# Side-chain swaps in a minibinder against ribonuclease VapC

The target, ribonuclease VapC from Bacteroidota: MIIVDTSVWIEYFKGNEHYRDVLPKYLKEKHVVAISAVFGELLQGVKNKREHEIIIGFWESLPKINEEELFIEAGKLFHEFKFYNSGVGLIDTYLLAAALKHDYALWSLDKKLNKAIDIIENKQIS

The starting minibinder, 89 residues long: SERTRFGLNALKALARGRQPLRVPSGESREEVDRAPAAHERLAALARRIPRMSREERLRLALEELREIYGAGSPEYRAVRELGARIARQ

In the starting design, the binder's first helix faces a polar stretch of target helix that includes Asp118 and Glu121. A binder loop and short strand run beside the target strand carrying Leu106 and Trp107, and the binder's second helix lies against the target's Val22, Lys25 and Tyr26.

All structures and shifts in binding described here are computed, and none has been checked by experiment. Each mutant is made by swapping binder residues in the template, meaning the best design so far.

## Lysine in place of Arg16, proline in place of Leu21

Arg16, in the first helix, forms a salt bridge with the target's Glu121 and a hydrogen bond with Gln124. Loop residue Leu21 rests on the target's Ala99 and Ile117 and pairs backbones with Leu106. Together the swaps are predicted to weaken binding, and no reliable pose emerges. Proline lacks an amide hydrogen and may disturb the pairing, though the shorter lysine could also contribute.

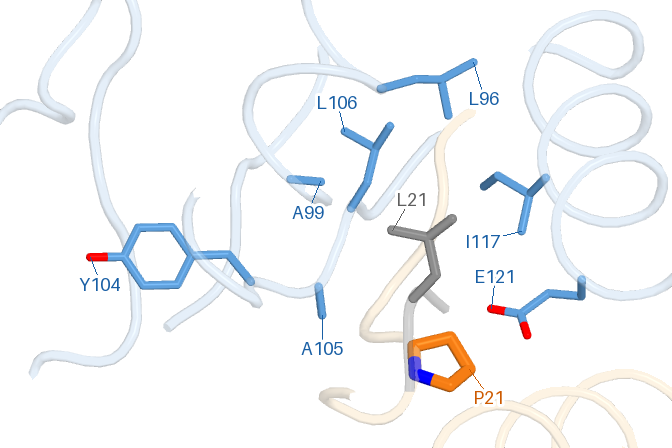
Proline in place of Leu21 near the target's Ala99, Leu106 and Ile117, with the old side chain gray, the new one orange and target residues blue. The close-ups each come from a single predicted structure, whose polar contacts are dashed; the discussion ignores those that don't recur across predictions.

## Phenylalanine in place of Pro24

Pro24 sits in the binder's strand without any lasting target contact. This mutant is expected to be a much stronger binder and becomes the template. Phe24 nestles against the target's Ile2, Ala105, Leu106 and Trp107, and forms backbone hydrogen bonds with Leu106 and Ser108. Covering a hydrophobic patch while freeing an amide for strand pairing probably outweighs the loss of contacts with the target's Glu17 and His18.

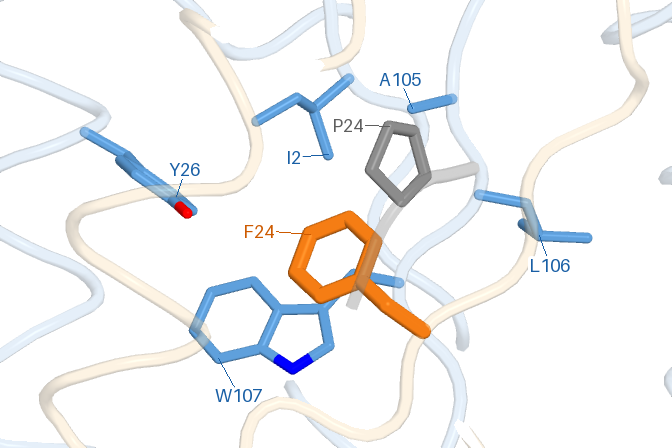
Phenylalanine in place of Pro24, with the target's Ile2, Ala105, Leu106 and Trp107.

## Leucine in place of Phe24

Phe24 covers the patch between the target's Ile2 and Trp107. Leucine is predicted to weaken binding greatly, and the binder cannot be placed with confidence. Hydrophobicity alone seems insufficient here, with the ring's size or flat shape likely to matter.

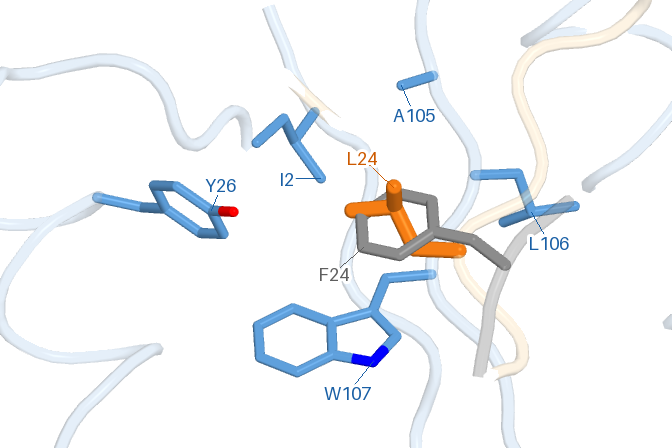
Leucine in place of Phe24, beside the target's Ile2 and Trp107.

## Arginine in place of Ser28

Ser28, in a loop, only grazes the target's His18. A weaker binder is expected from this swap. Arginine makes no more contact than serine, while the binder's neighboring Arg29 now lies near the target's Lys25. Repulsion between those positive charges may be the cost.

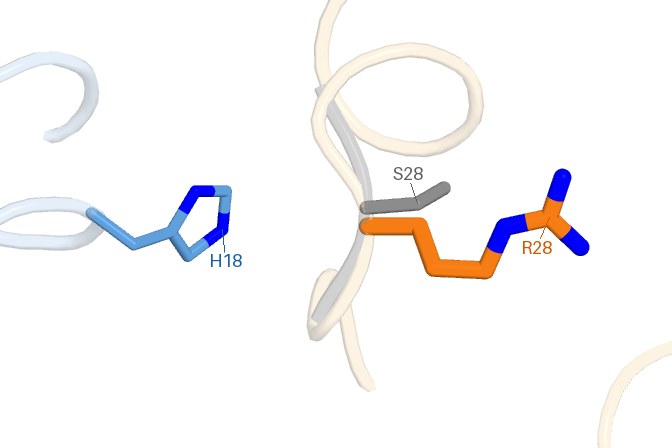
Arginine in place of Ser28, near the target's His18.

## Glutamate in place of Lys12, glycine in place of Val32

In the first helix, Lys12 leans on the target's Glu121 and Ile125 and hydrogen-bonds to Asn122. In the second, Val32 meets the target's Val22 and Tyr26. The pair is predicted to weaken binding. Both new residues make only faint contact, the binder's Arg16 loses its salt bridge, and its Asp33 approaches the target's like-charged Asp21. Acid facing an acidic surface and lost hydrophobic packing are both plausible causes.

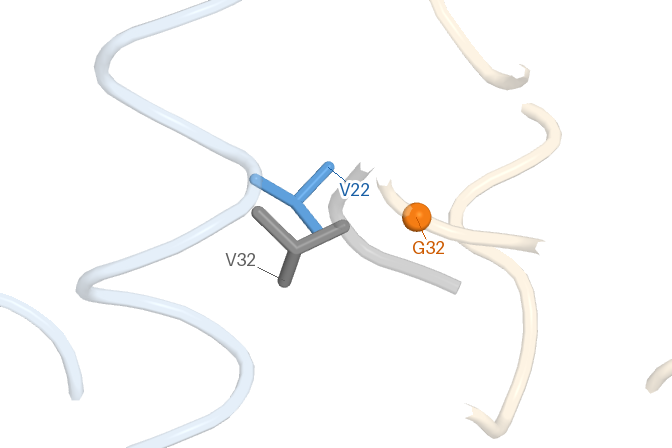
Glycine in place of Val32, next to the target's Val22.

## Isoleucine in place of Arg29, asparagine in place of His39

Both positions lie in the second helix. Arg29 pairs with the target's Asp21, while His39 hydrogen-bonds to the target's Asp103 backbone and touches Tyr104 and Ala105. The mutant is expected to be a weaker binder. Ile29 finds the target's Val22, but Asn39 hardly reaches Ala105, and the binder's Asp33 loses its salt bridge to Lys25. The lost polar contacts may explain this, though neither swap can be singled out.

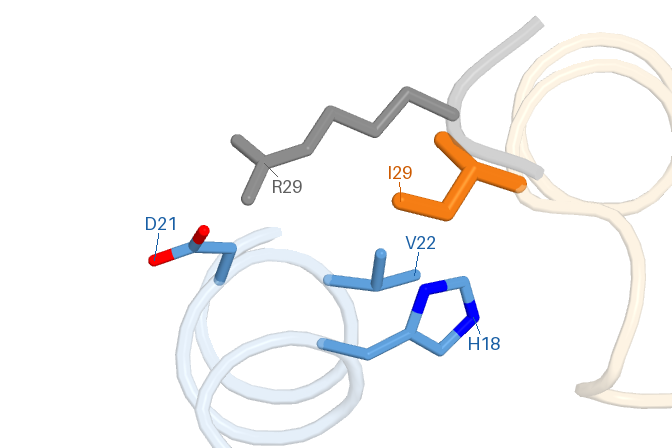
Isoleucine in place of Arg29, with the target's His18, Asp21 and Val22.

## Tyrosine in place of Asn9

Asn9, in the first helix, hydrogen-bonds to the target's Asp118 and sits against Ile117 and Glu121. Tyrosine is predicted to weaken binding. It keeps the hydrogen bond but lies on the target's Asp118 and Glu121, giving up Ile117. A bulky ring may suit this acidic spot less well than a compact amide.

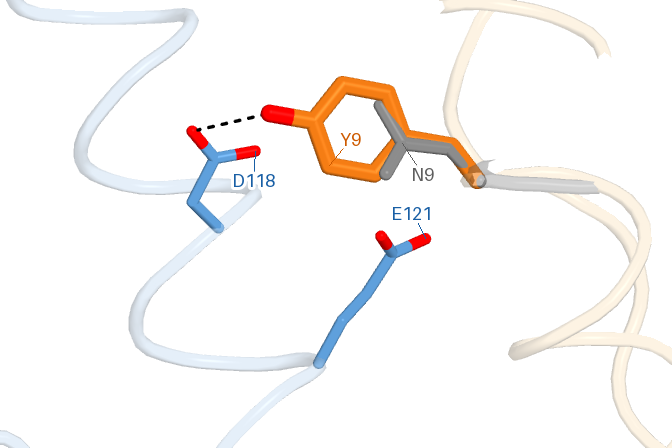
Tyrosine in place of Asn9, beside the target's Asp118 and Glu121.

## Glutamine in place of Arg22, glutamate in place of Arg29

Strand residue Arg22 pairs backbones with the target's Leu106, and Arg29 forms a salt bridge with the target's Asp21. These swaps are predicted to strengthen binding, and both enter the template. Gln22 keeps the pairing, and Glu29 settles on the target's Val22. The binder's Val32 gains contact with Trp107, while its Pro36 trades Tyr26 for Ile2. Less positive charge near the target's Lys25 may help seat the second helix, but the credit cannot be divided.

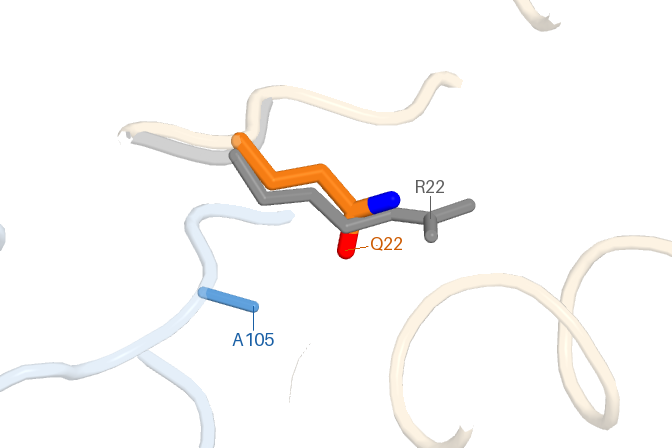
Glutamine in place of Arg22, near the target's Ala105.

## Tyrosine in place of Arg18, serine in place of Gly26

These loop residues flank the binder's strand. Arg18 makes a salt bridge to the target's Glu121 and a hydrogen bond to Gln124, and the Gly26 backbone bonds to the target's His18. A much weaker binder is expected, with no trustworthy pose. Losing the charge pair or glycine's flexibility could be responsible.

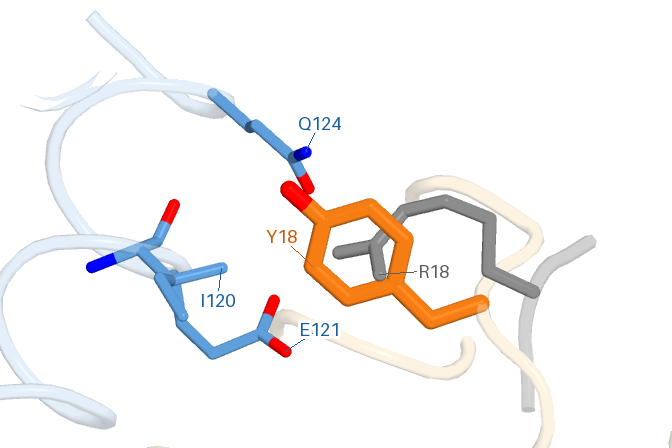
Tyrosine in place of Arg18, with the target's Ile120, Glu121 and Gln124.

## Valine in place of Leu21

Leu21 now occupies a hydrophobic patch formed by the target's Ala99, Leu100, Ile117 and Ile120. Shortening it is predicted to weaken binding. Valine retains only Leu100 and Ile117, so it probably fills the space too poorly, even though the binder's His39 picks up a hydrogen bond to the target's Asp103 backbone.

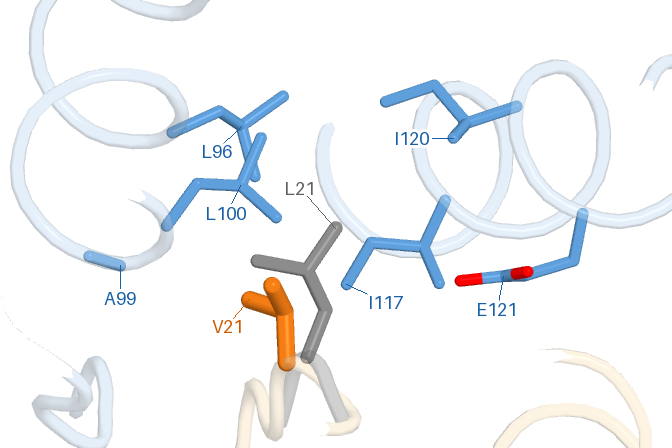
Valine in place of Leu21, among the target's Ala99, Leu100, Ile117 and Ile120.

## Leucine in place of Pro36

Pro36, in the second helix, touches the target's Ile2. The mutant is expected to be a stronger binder and takes over as the template. Leu36 spans the target's Ile2 and Tyr26. The binder's Gly26 moves its backbone bond from His18 to Trp107, and its Glu27 meets the target's His18 and Tyr19, while contacts with Ile120 and Val22 lapse. Leucine's longer hydrophobic reach is a likely reason, and removing proline may also ease the helix.

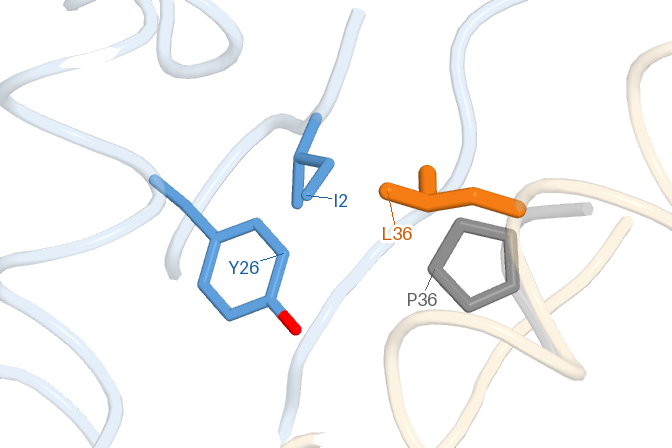
Leucine in place of Pro36, beside the target's Ile2 and Tyr26.

## Phenylalanine in place of both Arg5 and Leu21

Arg5, in the first helix, lies along the target's Asn114 and forms a salt bridge with Asp118. Leu21 contacts the target's Ala99, Leu100 and Ile117. The double swap is predicted to weaken binding. Phe5 has no stable partner, while Phe21 exchanges the target's Ala99 for Leu96 and Ile120. The missing salt bridge is a plausible cause, although crowding at position 21 is not excluded.

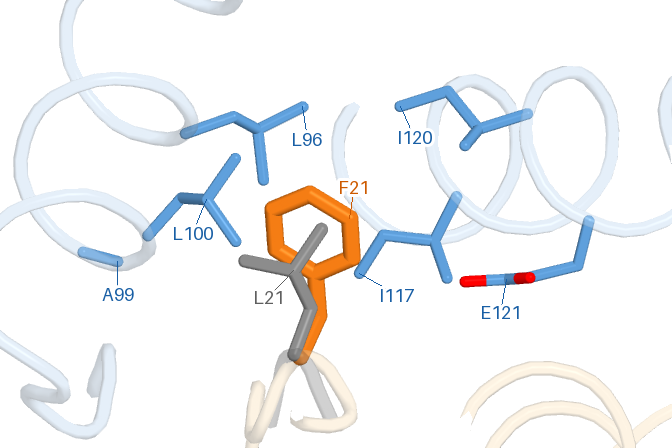
Phenylalanine in place of Leu21, among the target's Leu96, Leu100, Ile117 and Ile120.

## Arginine in place of Ala13

Ala13, in the first helix, just brushes the target's Glu121. With arginine, the design is expected to be a far weaker binder, and its pose is uncertain. Despite the nearby negative charge, there may be no room for a long side chain, though the contacts do not establish this.

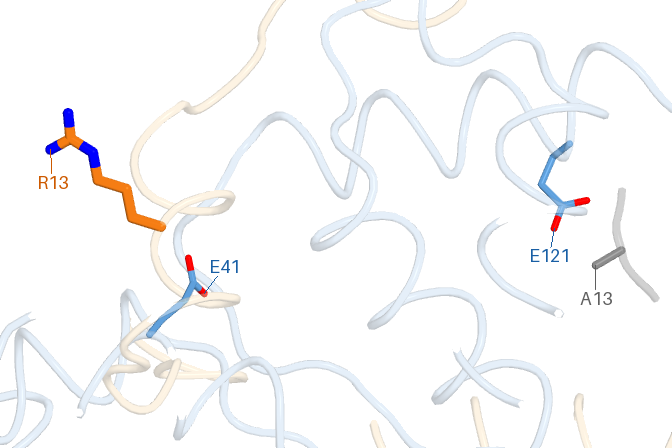
Arginine in place of Ala13, with the target's Glu41 and Glu121.

## Alanine in place of Gln19, arginine in place of Glu29

Loop residue Gln19 hydrogen-bonds to the target's Leu100 backbone and touches Asp103. Glu29 has a salt bridge to the target's Lys25 and a backbone bond to Tyr26. Predicted binding is essentially unchanged, and the template stays. Ala19 keeps only the Asp103 contact. Arg29 still bonds to the target's Tyr26, reaches the Asp21 backbone and lies across Val22 and Lys25. Gains and losses may cancel, which suggests that position 29 has no strict charge requirement.

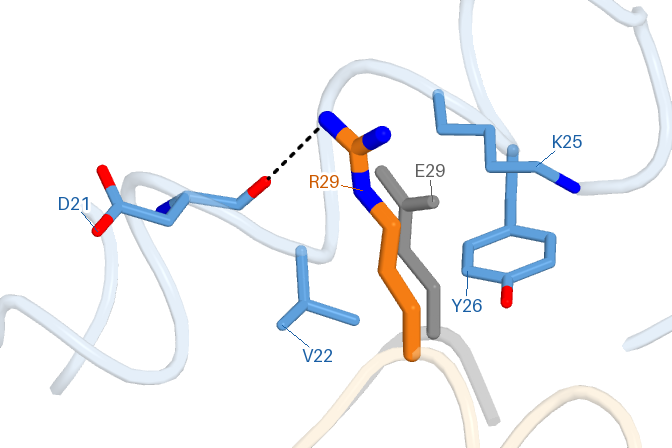
Arginine in place of Glu29, with the target's Asp21, Val22, Lys25 and Tyr26.

## Proline in place of Phe24

Phe24 combines ring packing with backbone bonds to the target's Leu106 and Ser108. Restoring proline is predicted to weaken binding sharply. Pro24 merely skims the target's Trp107, the pose shifts, and the binder's Gln22 loses its pairing with Leu106. Its Asn9 and Val23 lose packing too, implying that position 24 holds much of the interface in register.

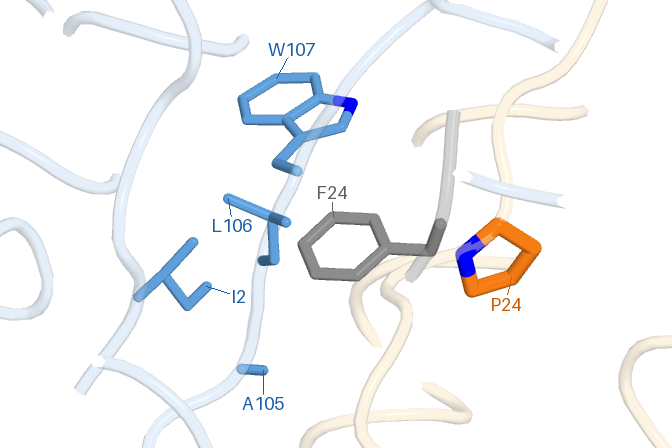
Proline in place of Phe24, with the target's Ile2, Leu106 and Trp107.

## Asparagine in place of Arg5

Arg5 touches the target's Asn114 and pairs its charge with Asp118. This mutant is expected to be a much weaker binder, and it has no dependable pose. Short, neutral asparagine cannot form the salt bridge, which supports the idea that a long, positive side chain matters here.

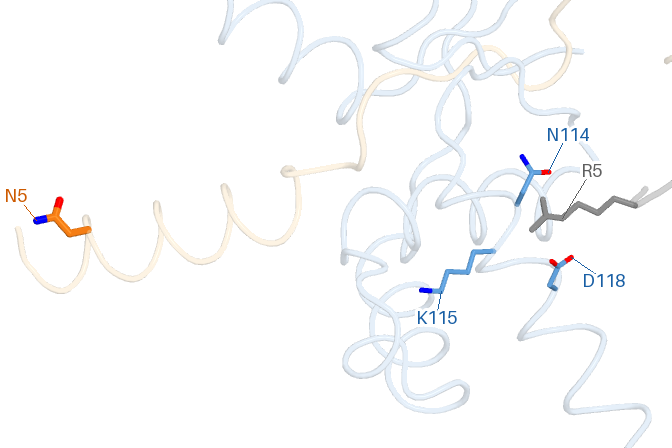
Asparagine in place of Arg5, near the target's Asn114, Lys115 and Asp118.

## Isoleucine in place of Phe24

Phe24 contacts the target's Ile2, Ala105, Leu106 and Trp107. The swap is predicted to weaken binding. Ile24 preserves the backbone bonds but no longer presses against Ile2 or Leu106, and the binder's Ser25 loses its bond to the target's Tyr19. The ring's broad coverage thus appears to add something beyond strand pairing.

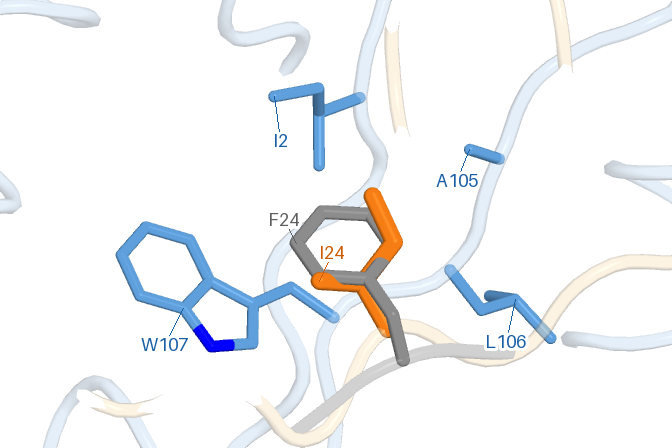
Isoleucine in place of Phe24, with the target's Ile2, Ala105, Leu106 and Trp107.

## Tryptophan in place of His39

His39 rests against the target's Asp103, Tyr104 and Ala105 and hydrogen-bonds to the Asp103 backbone. Tryptophan is expected to give a weaker binder. It touches the same residues without the hydrogen bond, so extra ring surface apparently cannot replace a well-placed polar contact.

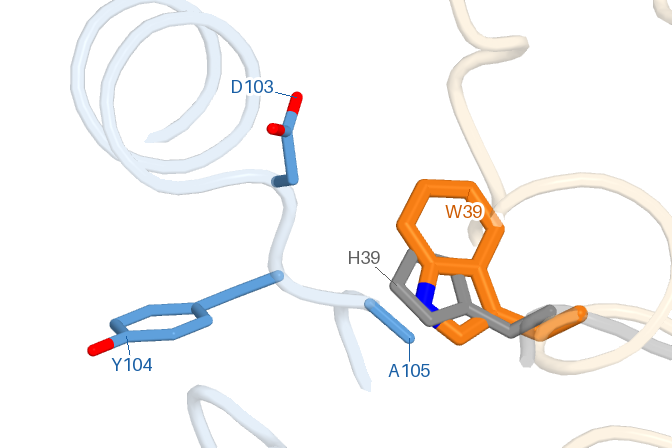
Tryptophan in place of His39, beside the target's Asp103, Tyr104 and Ala105.

## The final design and what the target favors

The best design overall: SERTRFGLNALKALARGRQPLQVFSGESEEEVDRALAAHERLAALARRIPRMSREERLRLALEELREIYGAGSPEYRAVRELGARIARQ

It carries phenylalanine in place of Pro24, glutamine in place of Arg22, glutamate in place of Arg29 and leucine in place of Pro36. It is expected to be a much stronger binder than the starting design, and its interface is modelled with confidence.

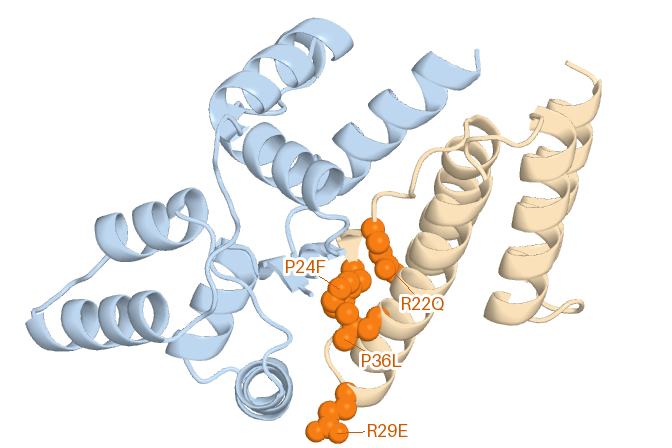
The whole final complex, with the target pale blue, the binder pale orange and side chains that differ from the start as orange spheres.

The predictions favor a binder strand that pairs with the target's Leu106 and Ser108, anchored by phenylalanine at position 24 against the target's Ile2 and Trp107. On either side they favor leucine: at binder position 21 for the target's Ala99, Leu100 and Ile117, and at 36 for its Ile2 and Tyr26.

Around this hydrophobic center, the target's Asp118 and Glu121 appear to want positive and polar partners. The case is clearest for the binder's Arg5 and compact Asn9, since its Lys12, Arg16 and Arg18 change only alongside other residues. A small residue is favored at binder position 13 and a hydrogen-bonding histidine at 39, while 19 and 29 look more tolerant.

The predictions argue against proline or aliphatic replacements at binder position 24, a shorter side chain at 21, and added bulk at 9, 13 or 39. They also discourage arginine at 28 and removing the positive charges that face the target's acidic helix.